Substitutions in a minibinder against a histidine phosphatase family protein

The binder covers a mixed surface on its target, a histidine phosphatase family protein from a Gammaproteobacteria bacterium. An exposed strand runs through the site, flanked by helices and loops that mingle hydrophobic and charged side chains. The 78-residue minibinder lies across it with its first and second helices. All structures and binding outcomes here are computed predictions, not assay measurements.

Target sequence: MKTLTLVRHGKSSWDDANLADFDRPLASRGLRDAPRMAKRFARKNKKPDVIISSPAERAAHTARIFLEELGLDEQRLVLEPDIYEASWGTLLEIVRGLNDSWSSVVLVGHNPGFTSLASALTENAPANIPTSGIAVIRLPVEQWRMVRDNMNAELDFDYPKNPHPK

Starting binder: MPLTGPTDRAARRQSRVLQRYFLSLRRRPGVSGREAMRLLKANYRNAAEYMVRRGDGDEAALRAFFDEEFERFRREHQ

Co-folded model of the target and the binder:
């Protein structure tokens, strides 16, 4: 059994027109929502073996918030440039290349790729993963290279405005 | 043997984002310069392992590249 958790980065700021997209920081809403969602994830789920994040500022900052709230060593954070603005196909290849000693992996990244990957792996994916949204996908495989589209995997979804957090 | 072509470009891109992450850590309260540097070294080794496992190039060349990049950055930021 492998568990893949998809976290869309927290709400970002676009107030500084001189920043490249890559460098856009979290907005105040993102700084509020991401820690709350990380705490909800921590109460319900075992600690992941690793957090792998897009290096874009908004994603890397969200990933560090999760790292801190989950009590993980900094060595458990990997920055993967290929997640930045990746298609779901690129994301699937990243997942298939993961180290099999890891049973539970958190990815932090961007839409539309994250929502599309969730939809490709499950039949109950949300139409949209909002910022700070968390999709926990349980994959009935022993090796990451066996992950494929149309697996009909089970998905558990949480997000900042969820009226029924579990 | 030095890296070439797409592998060299990918490895350099990875190194650059790791250095950016280190600088971001240095601005956060509660992370010492020594701790940030120790974590950076670990992240360089994780990046090398990741690229080796993808089959992106010669294992020895990839590991040497990331070791040299870390040591160069460390010396520049002592």
């Amino acid at each position: 059994m492998k568990t893949l958790t998809l976290v869309r980065h927290g709400k970002s700021s676009w107030d500084d027109a001189n920043l490249a997209d890559f460098d856009r920081p979290l907005a105040s809403r993102g700084l509020r929502d991401a820690p709350r969602m990380a705490k909800r994830f921590a109460r319900k789920n075992k600690k992941p073996d690793v957090i792998i994040s897009s290096p874009a500022e908004r994603a890397a900052h969200t990933a560090r918030i999760f790292l801190e709230e989950l009590g993980l060593d900094e060595q458990r954070l990997v920055l993967e440039p290929d997640i930045y603005e990746a298609s779901w196909g690129t994301l699937l290849e990243i997942v298939r290349g993961l180290n099999d000693s890891w049973s539970s992996v958190v990815l932090v990244g961007h839409n539309p790729g994250f929502t599309s990957l969730a939809s490709a792996l499950t039949e109950n994916a949300p139409a949209n993963i909002p910022t700070s949204g968390i999709a926990v996908i349980r994959l009935p495989v022993e090796q990451w290279r066996m992950v494929r589209d149309n697996m009909n995997a089970e998905l558990d979804f949480d997000y900042p405005k969820n009226p029924h957090p579990k | 043997m030095p890296l070439t072509g797409p592998t060299d470009r990918a490895a350099r891109r990875q190194s650059r984002v790791l250095q950016r992450y280190f600088l971001s850590l240095r601005r956060r309260p509660g992370v010492s310069g020594r701790e940030a540097m120790r974590l950076l070294k670990a992240n360089y080794r994780n990046a090398a392992e990741y690229m080796v496992r993808r089959g992106d190039g010669d294992e020895a060349a990839l590991r040497a590249f990331f070791d040299e990049e870390f040591e160069r950055f460390r010396r520049e930021h002592q």

Each candidate makes one substitution in the binder and is compared with the parent sequence, the best design up to that point.

Candidate 1. The substitution p.Gln14Phe falls in the binder's first helix, where Gln14 hydrogen bonds to the backbone of target Leu79 and rests on Pro81. Following this change, the target is predicted to be bound far better than by the parent sequence. Phe14 gives up the hydrogen bond and lies against target Glu80 and Pro81, while the second helix gains contacts with target Ile52, Leu77 and Asn99. An aromatic face probably covers the proline ring better than an amide does. The substitution is carried forward.

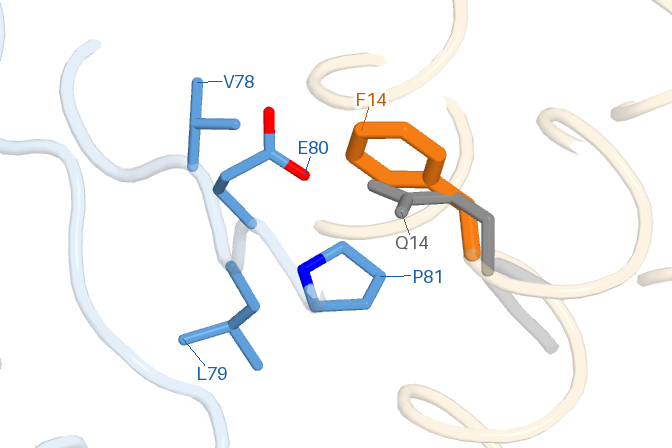
The p.Gln14Phe site near target Leu79, Glu80 and Pro81, with the old side chain gray, the new one orange and target residues blue. The close-ups each come from a single predicted structure, whose polar contacts are dashed; a bond that most other predictions lack is treated as absent in the text.

Candidate 2. In the second helix, p.Arg54Leu replaces an arginine that hydrogen bonds to the backbone of target Ile94 and Gly97. With leucine, the binder is expected to bind much less tightly. Leu54 only grazes Gly97, and binder Tyr50 and Asn46 lose their packing on target Ile52 and Leu77. The backbone carbonyls here seem to call for a long hydrogen bond donor, which leucine is not. The parent sequence stands.

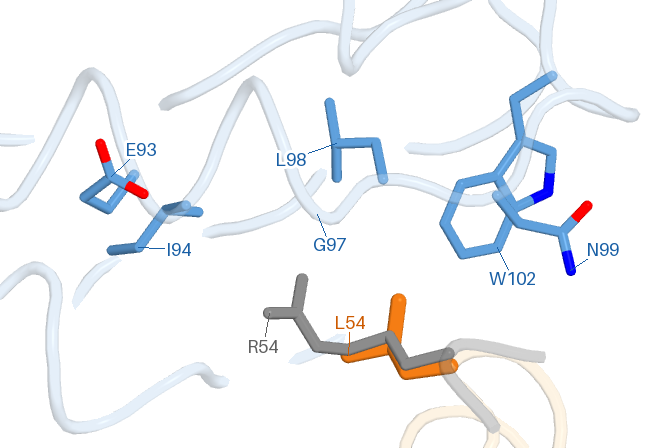
The p.Arg54Leu site with target Ile94, Gly97 and Trp102.

Candidate 3. Binder Arg20, in the first helix, lies on target Phe22 and forms a salt bridge with Asp23. Carrying p.Arg20Phe, the binder is predicted to bind far worse than the parent sequence, and the change is dropped. No reliable placement on the target emerges, so the new contacts are unknown. A rigid, uncharged ring may be a poor substitute for a flexible, positive chain beside an aspartate.

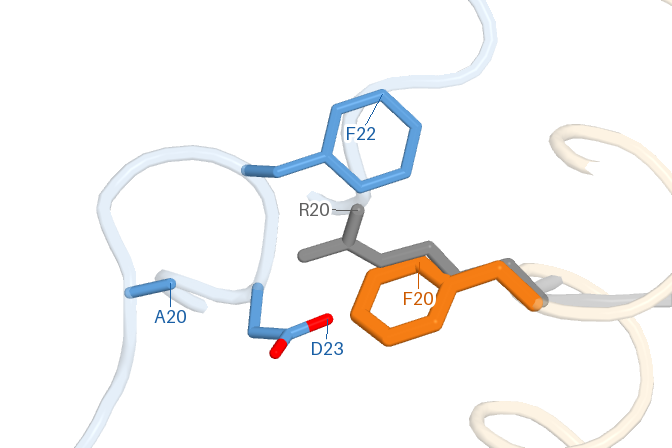
The p.Arg20Phe site with target Ala20, Phe22 and Asp23.

Candidate 4. The substitution p.Tyr50Lys removes a second-helix ring that sits against target Ile52, Val78, Glu80 and Trp102 and hydrogen bonds to Glu80. The prediction: a much worse binder. Lys50 forms salt bridges with target Glu80 and Asp82 but leaves the hydrophobic residues behind, and contacts shift elsewhere, with binder Phe14 coming off Glu80. Charge pairing apparently cannot repay the loss of the buried ring. Tyr50 stays.

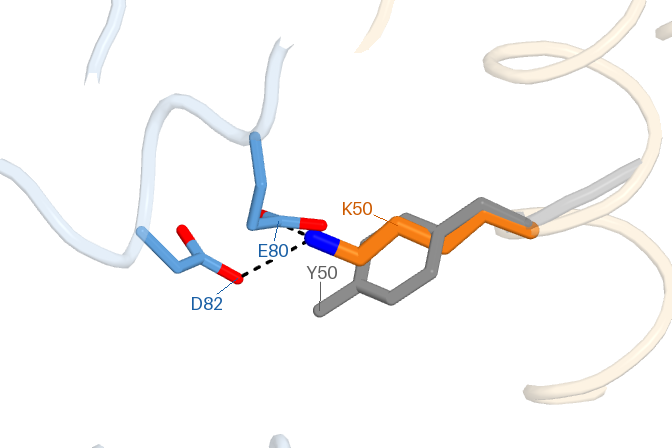
The p.Tyr50Lys site with target Glu80 and Asp82, the old binder overlaid on the new pose.

Candidate 5. With p.Phe14Tyr, a hydroxyl is added to the first-helix ring that rests on target Glu80 and Pro81. Grafting it onto the parent sequence loosens the predicted grip. Tyr14 keeps that packing and hydrogen bonds to Glu80, but binder Tyr50 no longer packs on Glu80, nor binder Arg54 on target Gly97. The hydroxyl may disturb the seating of the second helix around the shared glutamate. Phe14 is retained.

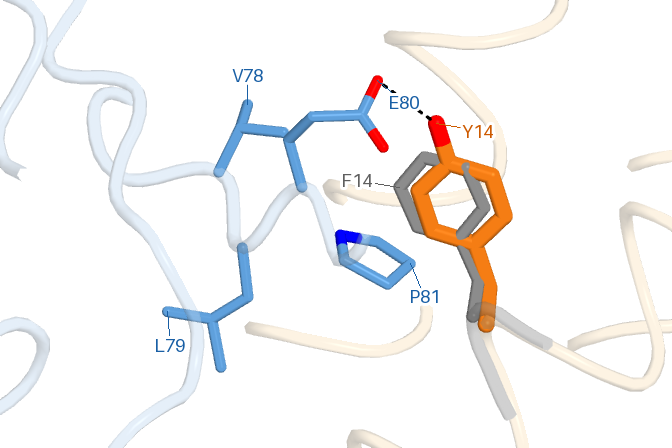
The p.Phe14Tyr site with target Leu79, Glu80 and Pro81.

Candidate 6. Binder Leu39, in the second helix, leans on target Arg64 and Glu74. Following p.Leu39Phe, the target is predicted to be bound far worse than by the parent sequence. The complex has no dependable modelled arrangement, so contacts cannot explain the result, though the ring may be too bulky for this spot. Leucine remains.

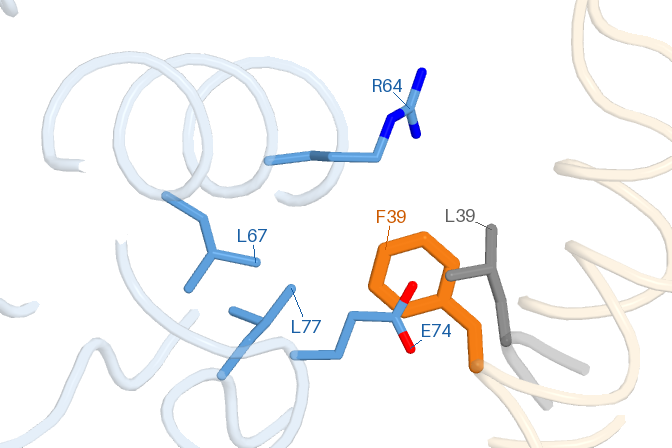
The p.Leu39Phe site with target Arg64, Leu67, Glu74 and Leu77.

Candidate 7. The substitution p.Tyr21Arg exchanges a first-helix ring that touches target Ala60 and Leu79. With arginine, the binder is expected to bind more tightly. Arg21 lies along target Phe22, Pro55 and Leu79, hydrogen bonds to the Pro55 backbone and forms a salt bridge with Glu57. Giving Glu57 a polar partner is a plausible source of the gain, which comes despite binder Leu39 and Asn46 losing some packing. This becomes the parent sequence.

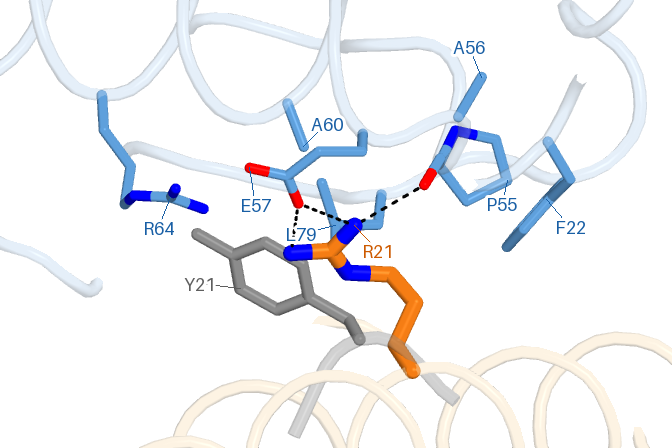
The p.Tyr21Arg site with target Phe22, Pro55, Glu57, Ala60 and Leu79.

Candidate 8. In the first helix, p.Leu18Tyr alters a side chain that packs against target Leu79. Carrying it, the binder is predicted to bind better than the parent sequence. Tyr18 keeps the packing and adds a hydrogen bond to the Leu79 backbone. Tyrosine likely suits an exposed strand because its ring can cover a side chain while its hydroxyl satisfies the main chain. The substitution joins Phe14 and Arg21 in the parent sequence.

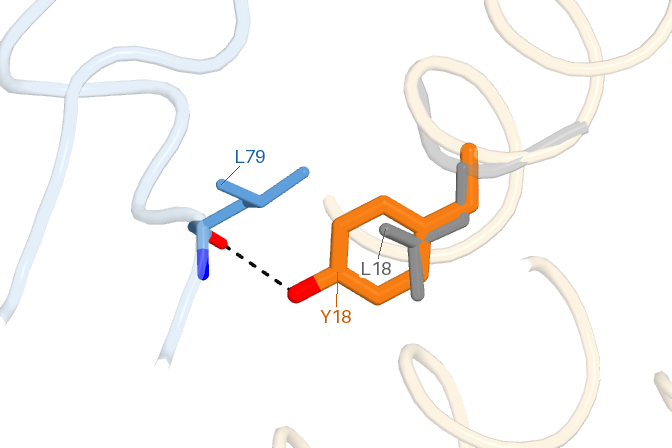
The p.Leu18Tyr site with target Leu79.

Candidate 9. Binder Asn43, in the second helix, makes only glancing contact with target Leu79. The predicted result of p.Asn43Val: a worse binder. Val43 does pack on Leu79, so the contacts do not account for the decline. One possibility is that a beta-branched side chain sits poorly in the helix. Asn43 is kept.

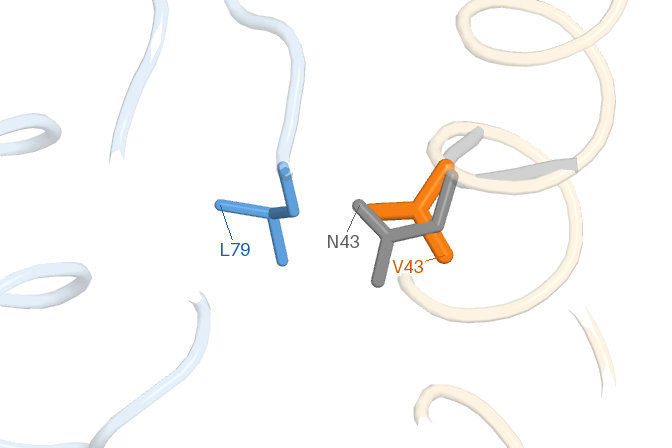
The p.Asn43Val site with target Leu79.

Candidate 10. The substitution p.Arg20Lys returns to the first-helix arginine that covers target Phe22 and pairs with Asp23. Grafting it onto the parent sequence leaves the predicted grip about unchanged. Lys20 still lies on Phe22 but makes no salt bridge. Taken with the phenylalanine result, this suggests that a long, flexible, positive side chain matters more than the particular pairing with Asp23. The parent sequence keeps arginine.

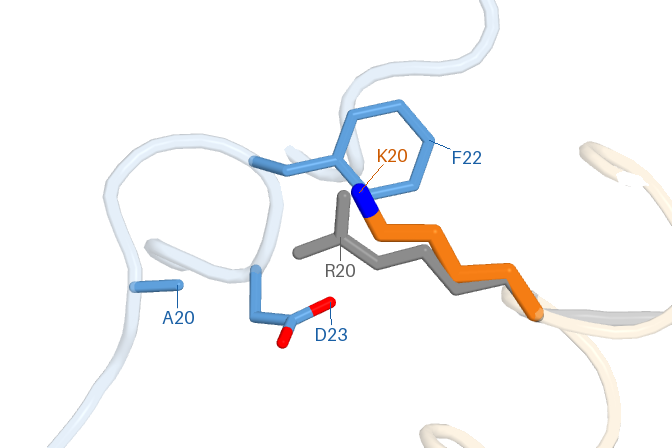
The p.Arg20Lys site with target Ala20, Phe22 and Asp23.

Candidate 11. Binder Arg54 hydrogen bonds to the backbone of target Ile94 and rests on Gly97. Following p.Arg54Tyr, the target is predicted to be bound less well than by the parent sequence. Tyr54 bonds to target Glu80 instead, and binder Arg53 leaves target Asn99 and Ser101 for the backbone of Glu93 and Ile94. Like leucine, tyrosine does not reproduce the arginine's backbone contact, which probably helps position this end of the second helix. The change is set aside.

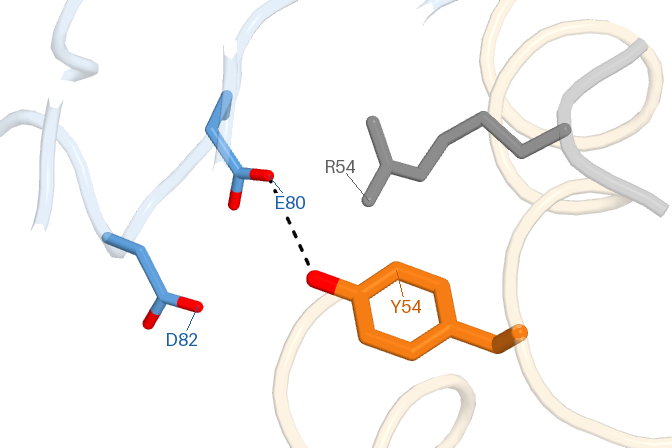
The p.Arg54Tyr site with target Glu80 and Asp82, the old binder overlaid on the new pose.

Candidate 12. The substitution p.Ser24Tyr enlarges a first-helix residue that hydrogen bonds to target Asp23. With tyrosine, the binder is expected to bind about as tightly as before. Tyr24 bonds to the Asp23 backbone and packs on Asp23 and Glu57. Laying a ring over exposed, charged residues may bring little net benefit. Serine stays in the parent sequence.

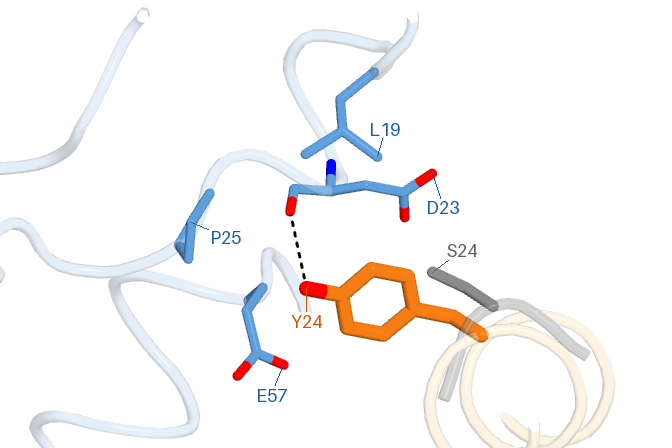
The p.Ser24Tyr site with target Asp23, Pro25 and Glu57.

Candidate 13. Binder Arg21 packs on target Phe22, Pro55 and Leu79, bonds to the Pro55 backbone and pairs with Glu57, while sitting near the like charge of target Arg64. Carrying p.Arg21Gln, the binder is predicted to bind much like the parent sequence. Gln21 makes just a hydrogen bond to Glu57, while binder Val17, Ser24 and Arg27 pick up contacts with target Phe22, Glu57 and Leu19, respectively. A neutral partner for Glu57 appears sufficient, perhaps because the new packing and relief of repulsion offset what is lost. Arg21 remains.

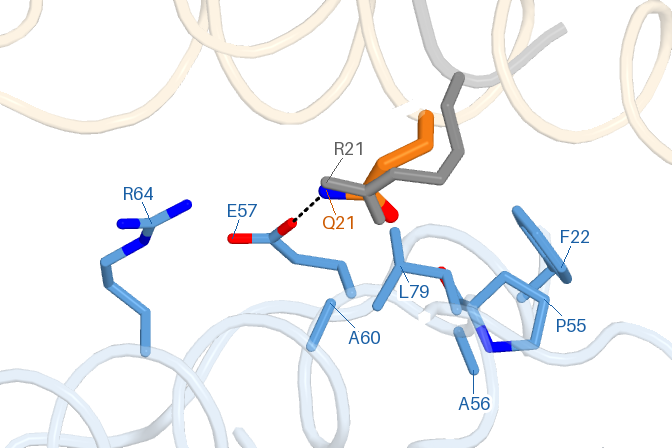
The p.Arg21Gln site with target Phe22, Pro55, Glu57 and Arg64.

Candidate 14. In the second helix, p.Arg45Thr replaces an arginine that forms a salt bridge with target Glu74. The prediction: essentially no change in binding. Thr45 has no persistent contact with the target, while binder Arg28 gains packing on target Glu57. The salt bridge probably contributes little, as is common for pairs exposed to water. The parent sequence is unchanged.

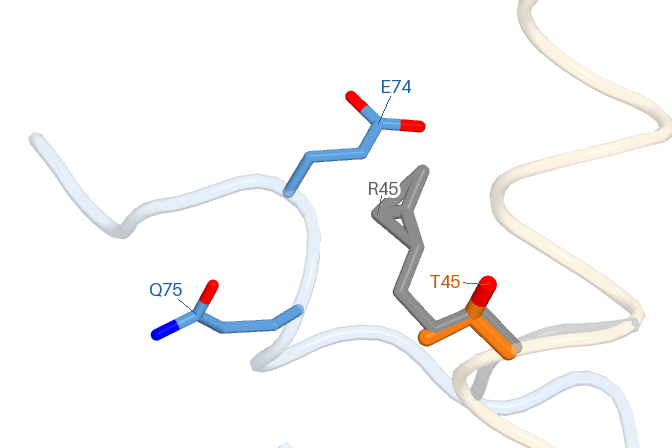
The p.Arg45Thr site with target Glu74 and Gln75.

Candidate 15. The substitution p.Tyr50Val shortens the second-helix side chain that packs on target Ile52, Val78 and Trp102 and hydrogen bonds to Glu80. Grafting it onto the parent sequence greatly loosens the predicted grip, and the binder's position on the target becomes uncertain. Valine is hydrophobic, but presumably too short to fill this space, and it offers Glu80 no donor. Together with the lysine result, this points to a need for a large ring. Tyr50 is retained.

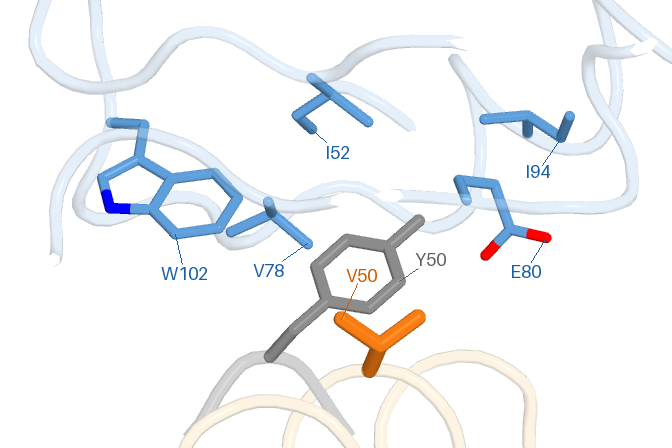
The p.Tyr50Val site with target Ile52, Val78, Glu80 and Trp102.

Candidate 16. Binder Val17, in the first helix, sits against target Pro55 and Pro81. Following p.Val17Thr, the target is predicted to be bound about as well as by the parent sequence. Thr17 touches the same prolines, and its near-identical shape suggests that fit counts for more here than strict hydrophobicity. Valine is kept.

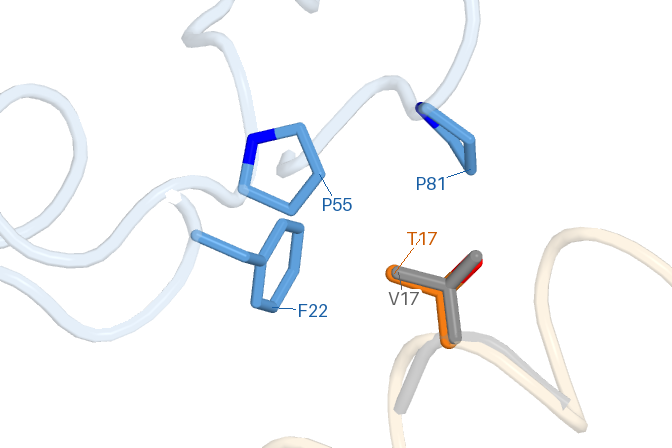
The p.Val17Thr site with target Phe22, Pro55 and Pro81.

The best design overall is candidate 8, which carries p.Gln14Phe/p.Leu18Tyr/p.Tyr21Arg. It is predicted to bind far better than the starting binder, with a confidently modelled interface.

Final binder: MPLTGPTDRAARRFSRVYQRRFLSLRRRPGVSGREAMRLLKANYRNAAEYMVRRGDGDEAALRAFFDEEFERFRREHQ

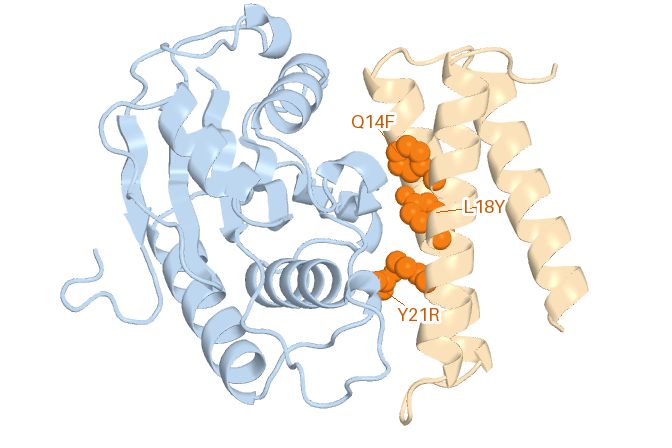
The whole final complex, with the target pale blue, the binder pale orange and side chains that differ from the start as orange spheres.

For this target, the predictions favor aromatic side chains around the strand from Leu77 to Glu80, each with a distinct job. Binder position 14 does best with phenylalanine against target Pro81, and position 18 with tyrosine covering Leu79 and bonding to its backbone. Position 50 needs its tyrosine against target Ile52, Val78 and Trp102, with the hydroxyl on Glu80.

On either side, long polar side chains are favored: arginine at binder position 54 for the target backbone near Ile94, arginine or lysine at 20 over target Phe22, and arginine or glutamine at 21 for target Glu57. Binder positions 17, 24 and 45 tolerate the alternatives tried, without predicted gain.

The predictions argue against phenylalanine at binder positions 20 and 39, tyrosine at 14, valine at 43, lysine or valine at 50, and leucine or tyrosine at 54. They also caution against trading the packing around the target's strand for an extra salt bridge or hydrogen bond to Glu80.